The target was the Halobacterial output domain-containing protein.

Target sequence: MSQHQDNELEKTPGYTTETELVRRYDRPVKVSDAVTSTVTEAIDQWSELSTSPPLWEFVDADKLDGLFKTKANDDSTFRPSVEFNFQGCRVVVLYGPSIRVIIDRYP

Starting antibody Fv, numbered sequentially along each chain: VH: QVQLQQPGAELVKPGASVRLSCKASGYDFEGNYVYWVRQRPGQGLQSIGGINHFLEIANFNERFKTKATLTVDKSSSIAYLQLNSLTSEDSAVYYCTRTLFEDVYMINDYWGQGTLVTVSA VL: DIQMTQTTSSLSASLGDRVTISCRASQDIRRRLNWYQQKPDGTVKLLIYYTSNLQSGVSSRFSGSGSGTDYSLTIKNLEQEDIATYFCQQSVNTVRTFGGGTKLEIK

Folding the sequences together gives this model.
């Protein structure tokens, strides 16, 4: 007997651990602004990160925002994600009812 | 219905290149990564890497950085893995799989049937 | 790279048995561990994600547990359809390393 999992619901709240920083941003929000805010917090929390090289050398802000603009905001089944490296960290951006940004210090 | 369609087999000569295809259907191809995994005879699964075609950023396992090139054709929803300078060590089944996040957890929930690449003189 | 070890490469059991497959990570992976089933025909299917979450459509006879570096997959009431090779996968970074696999055979 299988246990139902509701993949349409965002369950994990924002949190910070020694190795992971997760933030949730209610829409409307510009995806590039959400990523900037989260990366800024990570730089403040973790001494191996800095503002140089800048975030936008690691990912194209217009492409991030373009994904947001080219998809329907109200499509509850649309769940894109993008993943890139920032100064040795994994950054994941999750699109959904809210925007989630994950920064993970694992190499 | 999510499907990842791969050709069944490719026969290639040592030193040549091959381009393997993975045609996606039944989901939003633009919003998700296609990820590639290799399995040599009698061995386990070995991650190659994945590409997000929207950002045009590829993430490779270090050992494949010079062996492999990842590309996509957005208009046809086909992901490609190109393997260069083939040797008999590259003979394997090559799988494509979809990467998505369940909540905040990364998973590979749908897999192609794999393409058997045979490198033979 | 994070190494994933499944020391048991082959396991033989009887129908109706309970079997446990072990997986060890070379470092703490914070429960970011998935289990996959590969049937003899090569078909691969996700069973469990984040150590213990059962994927939709997967039998409740499968369960997972673990923390830190040590993880396990348990199959109870073993059935003929469970003949397969089982792989663990760390999902903590983009390398996504798999274990070597454990082949399950029915006596």
């Amino acid at each position: 007997m299988s246990q139902h999992q509701d993949n349409e619901l965002e369950k994990t709240p924002g949190y910070t651990t020694e190795t992971e920083l997760v933030r949730r941003y209610d829409r409307p929000v510009k995806v590039s602004d959400a990523v900037t805010s989260t990366v800024t917090e990570a730089i403040d929390q973790w001494s191996e990160l800095s503002t140089s090289p800048p975030l936008w050398e690691f990912v194209d802000a217009d492409k991030l925002d373009g994904l947001f603009k080219t998809k329907a905001n109200d499509d509850s089944t649309f769940r894109p994600s993008v993943e890139f490296n920032f100064q040795g960290c994994r950054v994941v951006v999750l699109y959904g009812p809210s925007i989630r940004v994950i920064i993970d210090r694992y190499p | 219905q999510v499907q990842l369609q791969q050709p069944g087999a490719e026969l290639v000569k040592p030193g040549a290149s091959v381009r393997l295809s993975c045609k996606a259907s039944g989901y939003d191809f633009e919003g998700n990564y296609v990820y590639w995994v290799r399995q040599r005879p009698g061995q386990g699964l070995q991650s190659i890497g994945g590409i997000n075609h929207f950002l045009e950023i590829a993430n490779f396992n270090e050992r494949f950085k010079t062996k492999a090139t990842l590309t996509v054709d957005k208009s046809s929803s086909i992901a490609y893995l190109q393997l260069n300078s083939l040797t008999s060590e590259d003979s394997a089944v090559y799988y494509c799989t979809r990467t998505l996040f369940e909540d905040v957890y990364m998973i590979n929930d749908y897999w192609g049937q794999g393409t058997l690449v045979t490198v033979s003189a | 790279d994070i190494q994933m070890t499944q020391t048991t490469s082959s396991l033989s059991a009887s129908l109706g048995d309970r079997v446990t497959i072990s997986c060890r990570a070379s470092q703490d992976i914070r429960r970011r561990l998935n289990w996959y089933q590969q049937k003899p025909d090569g078909t691969v299917k996700l069973l469990i994600y984040y150590t213990s979450n059962l994927q939709s459509g997967v039998s409740s006879r499968f369960s997972g547990s673990g923390s830190g570096t040590d993880y396990s997959l348990t199959i109870k009431n073993l059935e003929q359809e469970d003949i397969a090779t089982y792989f663990c996968q760390q999902s903590v970074n983009t390398v996504r390393t798999f274990g070597g696999g454990t082949k399950l055979e029915i006596k």

All structures and binding outcomes here were computed by a structure prediction model, and none was measured experimentally.

The first step, VH L55S in CDR-H2, was predicted to bind far more weakly than the starting design. The leucine had rested against a hydrophobic patch formed by target V59, L64 and V82. With serine, the model could not place the antibody reliably, so there were no new contacts to inspect. A small polar side chain probably left the patch uncovered, with nothing else changed to compensate.

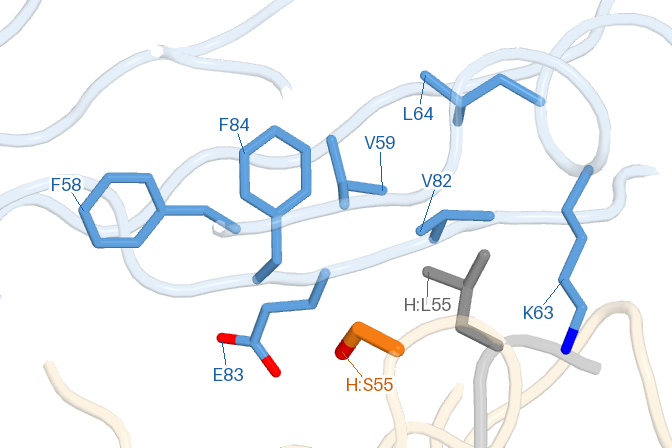
VH L55S near target V59, L64 and V82, with the old side chain in gray, the new one in orange and target residues in blue. The close-ups each come from a single predicted structure, whose polar contacts are dashed; some don't hold up in repeat predictions, and the text doesn't count them.

VL R30G, in CDR-L1, came out far behind the starting design in the prediction. The arginine had formed salt bridges with target E20 and D104, and had both touched and hydrogen-bonded to target T19. The glycine variant gave no dependable binding arrangement. Glycine offers neither charge nor reach, which suggested that this acidic patch needed a long, positive partner.

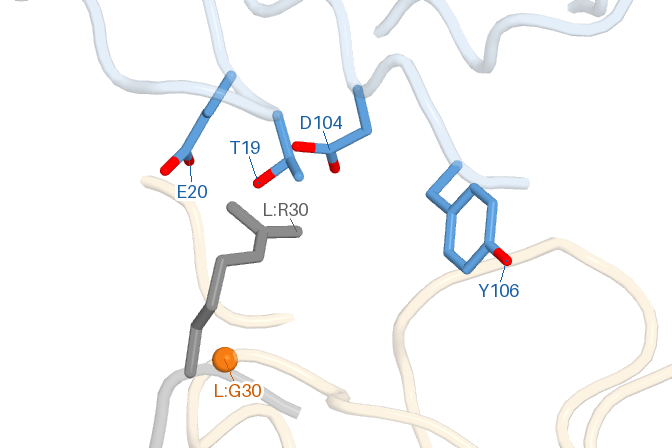
VL R30G beside target T19, E20, D104 and Y106.

With VH Y33Q in CDR-H1, the antibody was predicted to bind more tightly. The tyrosine had lain against target E83 and hydrogen-bonded to its backbone, whereas glutamine only grazed target S81, V82 and E83. Elsewhere, VH I57 met target V59 and VL T94 gained a hydrogen bond to target N85, while VH F101 lost touch with target S81. Removing the bulky ring may have let neighboring loops settle more favorably. This design became the running best.

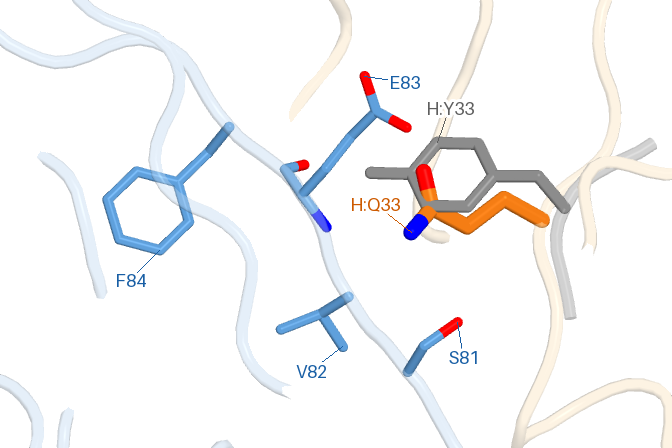
VH Y33Q along target S81, V82, E83 and F84.

The next step, VH Y105R in CDR-H3, fell far behind the running best in the prediction. Neither side chain held a steady contact with the target, so direct contacts did not explain the loss. The effect may have been indirect: although VH F101 returned to target S81, the hydrogen bonds from VL S91 to target R90 and from VL T94 to target N85 disappeared.

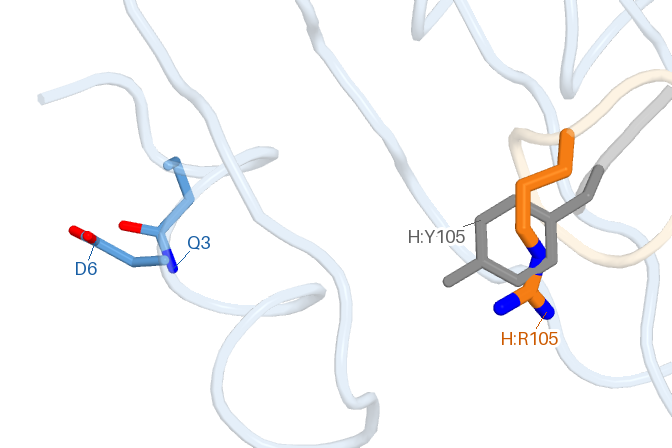
VH Y105R shown with target Q3 and D6.

Much weaker binding was predicted for VH D103W, in the same loop. The aspartate had formed a salt bridge with target R100. Tryptophan instead leaned on target L9 and R100, and VH I57 lost its contact with target V59. A large neutral surface was apparently a poor substitute for a negative charge opposite this arginine.

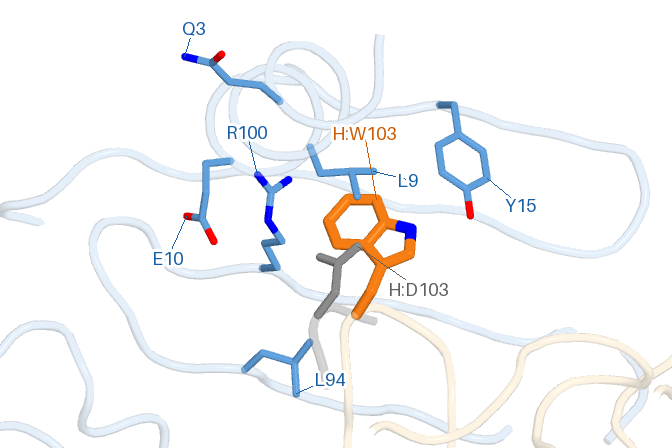
VH D103W near target L9, Y15, L94 and R100.

VH F101H, also in CDR-H3, was predicted to bind far more weakly. Phenylalanine had covered the hydrophobic side chains of target V92 and L94. Histidine kept the V92 contact and hydrogen-bonded to target S81 and E83, but no longer reached L94. The antibody also shifted, and VL S91 lost its backbone hydrogen bond to target R90. Polar groups must shed water to bond at an interface, which may be why the new bonds did not make up for losing a nonpolar ring.

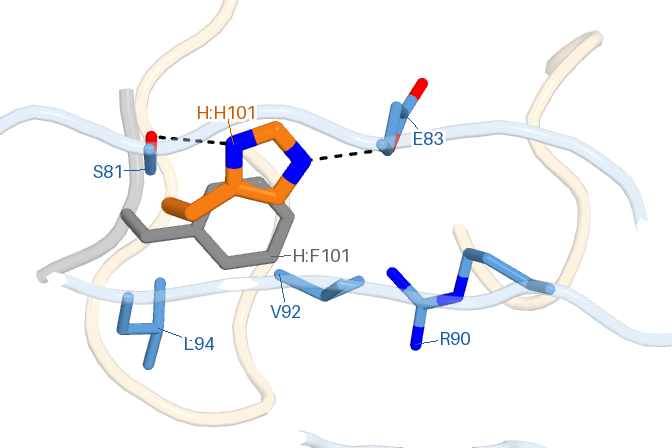
VH F101H among target S81, E83, V92 and L94.

In CDR-L1, VL R32Y came out behind in the prediction. The arginine's salt bridge with target E20 gave way to a tyrosine hydrogen bond with the same residue. Since contact survived, the likely cost was the missing positive charge beside the target's acidic patch.

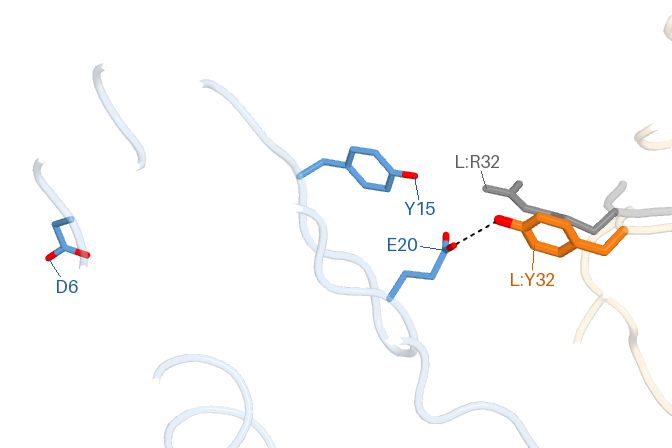
VL R32Y shown with target D6, Y15 and E20.

The framework mutation VL Y49W left predicted binding about the same. Neither aromatic residue engaged the target consistently. Elsewhere, VH F101 regained target S81 while VL T94 lost its hydrogen bond to target N85. The mutation was not kept, and the running best still carried only VH Y33Q.

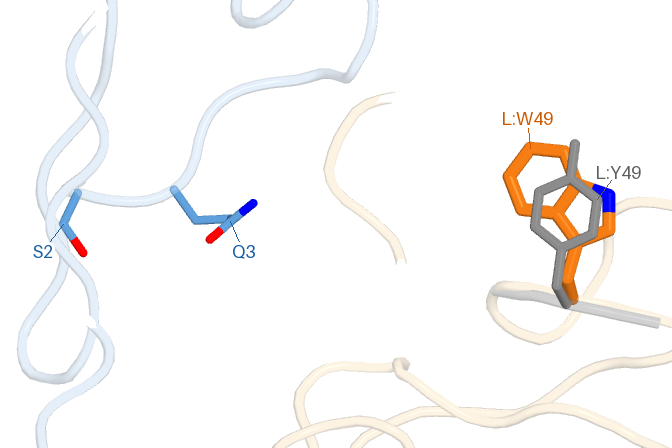
VL Y49W shown with target S2 and Q3.

A step combining VH D28G with VL Y49K/N93Y was predicted to bind more weakly. In CDR-H1, VH D28 had rested on target F78, which glycine scarcely reached. In CDR-L3, VL N93 had lain against target Y106, whereas tyrosine only brushed target R90, Y106 and P107. VL position 49 still made no lasting contact. The antibody shifted, and despite a new hydrogen bond from VH N32 to target S81, VH I57 left target V59 and VH F101 left target L94. That lost hydrophobic packing may have mattered, but no single mutation could be blamed.

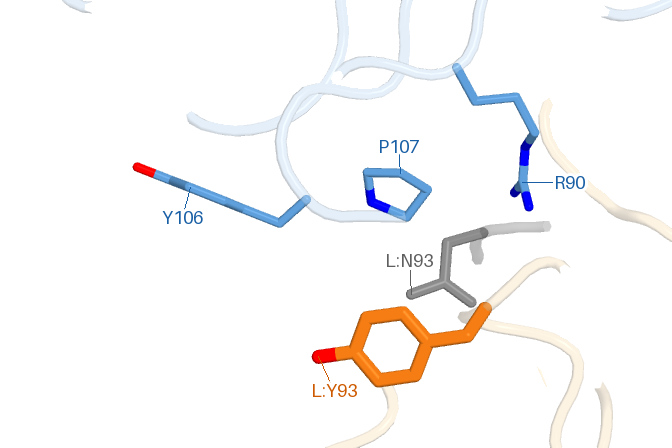
VL N93Y beside target R90, Y106 and P107.

VH E30S, in CDR-H1, came out roughly level with the running best in the prediction. Glutamate had packed against target L67, and serine made only glancing contact there. Meanwhile, VH F101 reached target S81 and VH D103 bonded to the backbone of target T12. The long side chain seemed dispensable, but the mutation was not carried forward.

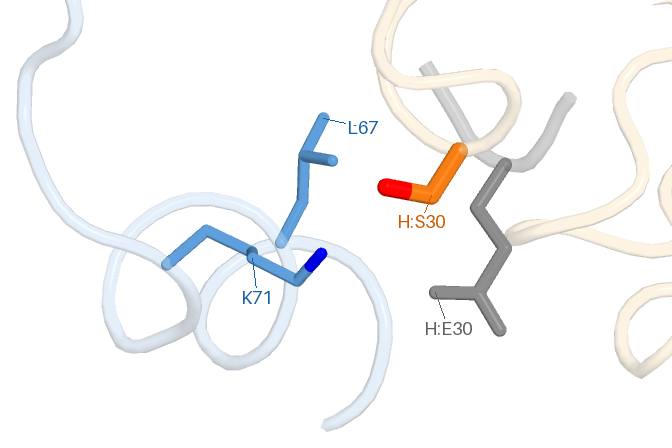
VH E30S near target L67 and K71.

Together, VH F101H and VL S52T/N93D came out far behind in the prediction. Histidine again hydrogen-bonded to target S81 and E83, this time retaining both target V92 and L94. VL position 52, in CDR-L2, had no stable contact before or after, and VL D93 lay against target Y106 as asparagine had. VL R32 gained a salt bridge with target D104 but came close to the like charge of target R90, and VL S91 again lost its bond to that arginine. Histidine was the likeliest cause, given its effect alone, which suggested that merely touching the hydrophobic pair was not enough.

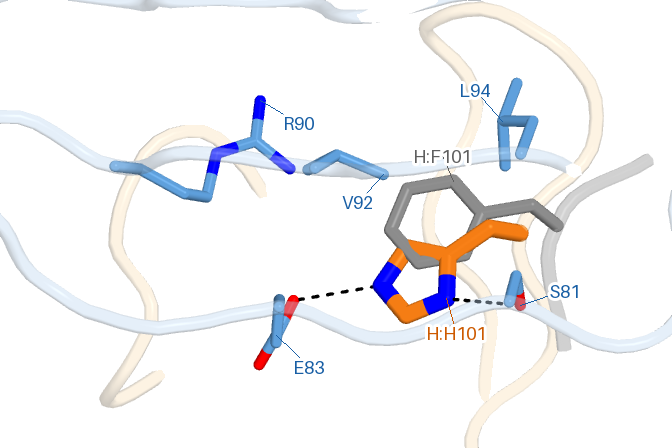
VH F101H shown with target S81, E83, R90, V92 and L94.

Tighter binding was predicted for VH V104I in CDR-H3. In the running best, valine had packed against target I102, while isoleucine, larger by a methylene group, also reached target T12 and Y15. Nearby, VH D103 gained packing and a hydrogen bond to the backbone of target T12, and VH F101 regained target S81. The extra carbon probably filled the space better and steadied the loop. VH Y33Q/V104I became the running best.

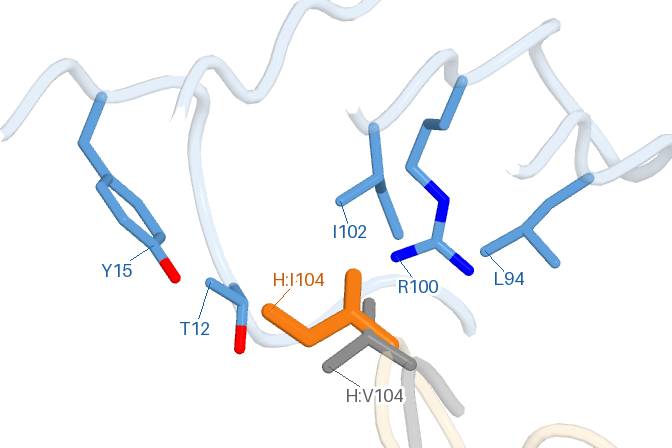
VH V104I among target T12, Y15, L94 and I102.

VH N32Y, in CDR-H1, made no appreciable difference to predicted binding. Asparagine had only skimmed target R79, whereas tyrosine lay against target F78 and R79 and hydrogen-bonded to the latter's backbone. However, VL R30 lost its packing and hydrogen bond with target Y106. The local gain may have been offset by that loss, and the mutation was set aside.

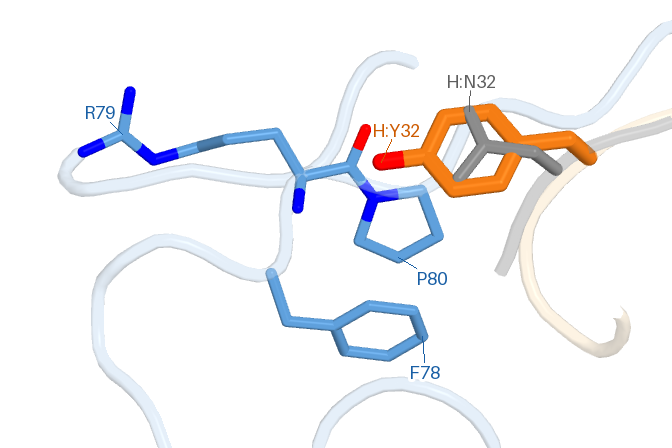
VH N32Y beside target F78, R79 and P80.

At the adjacent position, VH G31R was predicted to bind more weakly. Glycine had made a backbone-to-backbone hydrogen bond with target S81. Arginine exchanged this for packing against target L67 and F78, and placed its positive charge near target K71. Hydrogen bonds from VH N59 to the backbone of target E83 and from VH D103 to target T12 were also lost. Glycine probably allowed a close approach to the target strand that a bulky, repelled side chain disturbed.

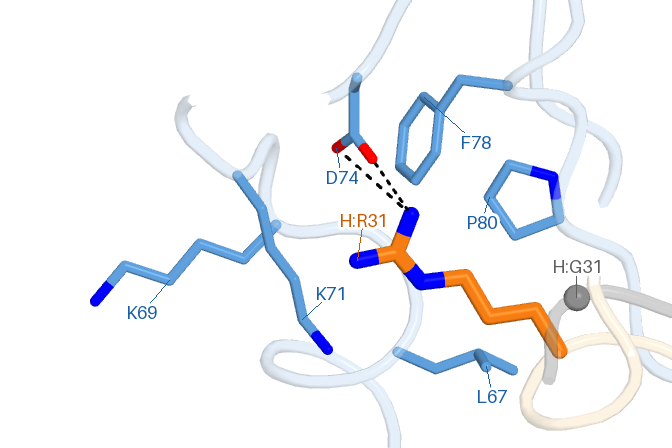
VH G31R near target L67, K71 and F78.

VH N52Q/L55T with VL N93T came out ahead of the running best in the prediction. In CDR-H2, VH Q52 kept the asparagine's contact with target V82, but hydrogen-bonded to the backbone of target S81 instead of E83. VH T55 left the leucine's patch of target V59, L64 and V82 to sit against target K63 and L67, bonding to K63 through its own backbone. VL position 93 remained only lightly engaged. Around them, VH I57 gained target V82, and VH F54 traded target K63 for T70.

Leucine was therefore not essential at VH position 55. Unlike serine, threonine has a methyl group for packing, and the rearranged loop may have compensated by covering the hydrophobic patch with VH I57. The mutations were not tested separately, so the credit belonged to the set, and all were kept.

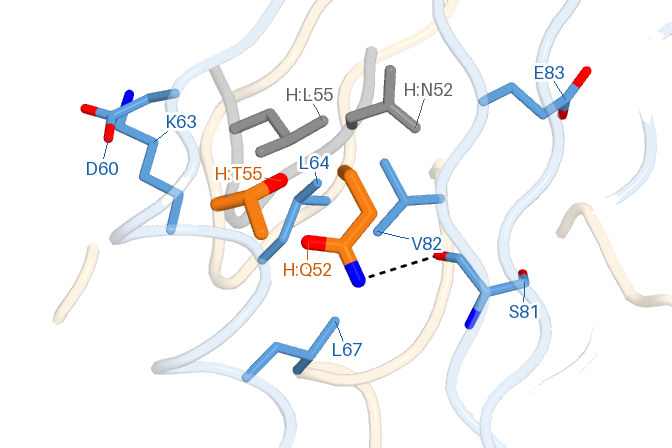
VH N52Q/L55T among target K63, L64, L67, S81, V82 and E83.

The best design overall carried VH Y33Q/N52Q/L55T/V104I and VL N93T. It was predicted to bind far more tightly than the starting antibody, and its interface was modelled with confidence.

Final sequence: VH: QVQLQQPGAELVKPGASVRLSCKASGYDFEGNQVYWVRQRPGQGLQSIGGIQHFTEIANFNERFKTKATLTVDKSSSIAYLQLNSLTSEDSAVYYCTRTLFEDIYMINDYWGQGTLVTVSA VL: DIQMTQTTSSLSASLGDRVTISCRASQDIRRRLNWYQQKPDGTVKLLIYYTSNLQSGVSSRFSGSGSGTDYSLTIKNLEQEDIATYFCQQSVTTVRTFGGGTKLEIK

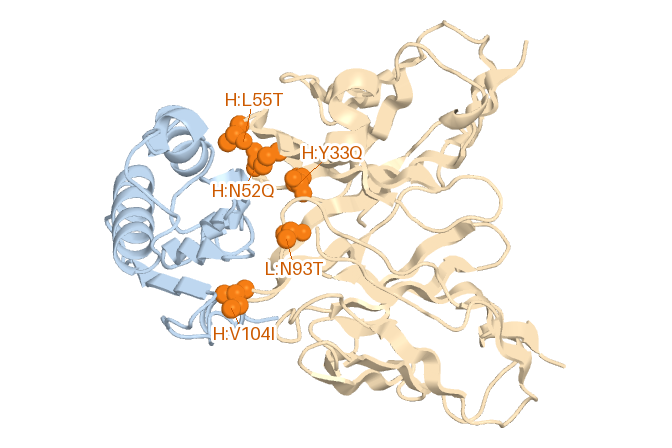
The whole final complex, with the target in pale blue, the antibody in pale orange and side chains that differ from the start as orange spheres.

Taken together, the predictions favored hydrophobic packing on the target's strands, supported by complementary charges. In CDR-H3, that meant phenylalanine at VH 101 over target V92 and L94, isoleucine at VH 104 against target T12, Y15, L94 and I102, and aspartate at VH 103 opposite target R100. In CDR-L1, it meant arginines at VL 30 and 32 facing the acidic patch around target E20.

Along the target strand from S81 to E83, the predictions favored close hydrogen bonding, with glycine at VH 31 and glutamine at VH 33, which bonded to target E83 in the final model. CDR-H2 fared best with VH Q52 and T55, introduced alongside VL T93, while VH F54 covered target L67 and VH I57 covered target V59 and V82. VH 30, VH 32 and VL 49 tolerated the single mutations tried, without benefit.

The predictions argued against removing the matched charges at VH 103, VL 30 or VL 32, placing histidine at VH 101, changing VH 55 to serine on its own, or introducing arginine at VH 31 or 105. Extra contacts brought no predicted gain when they came at the expense of those charge pairs, the nonpolar ring at VH 101 or the close backbone fit at VH 31.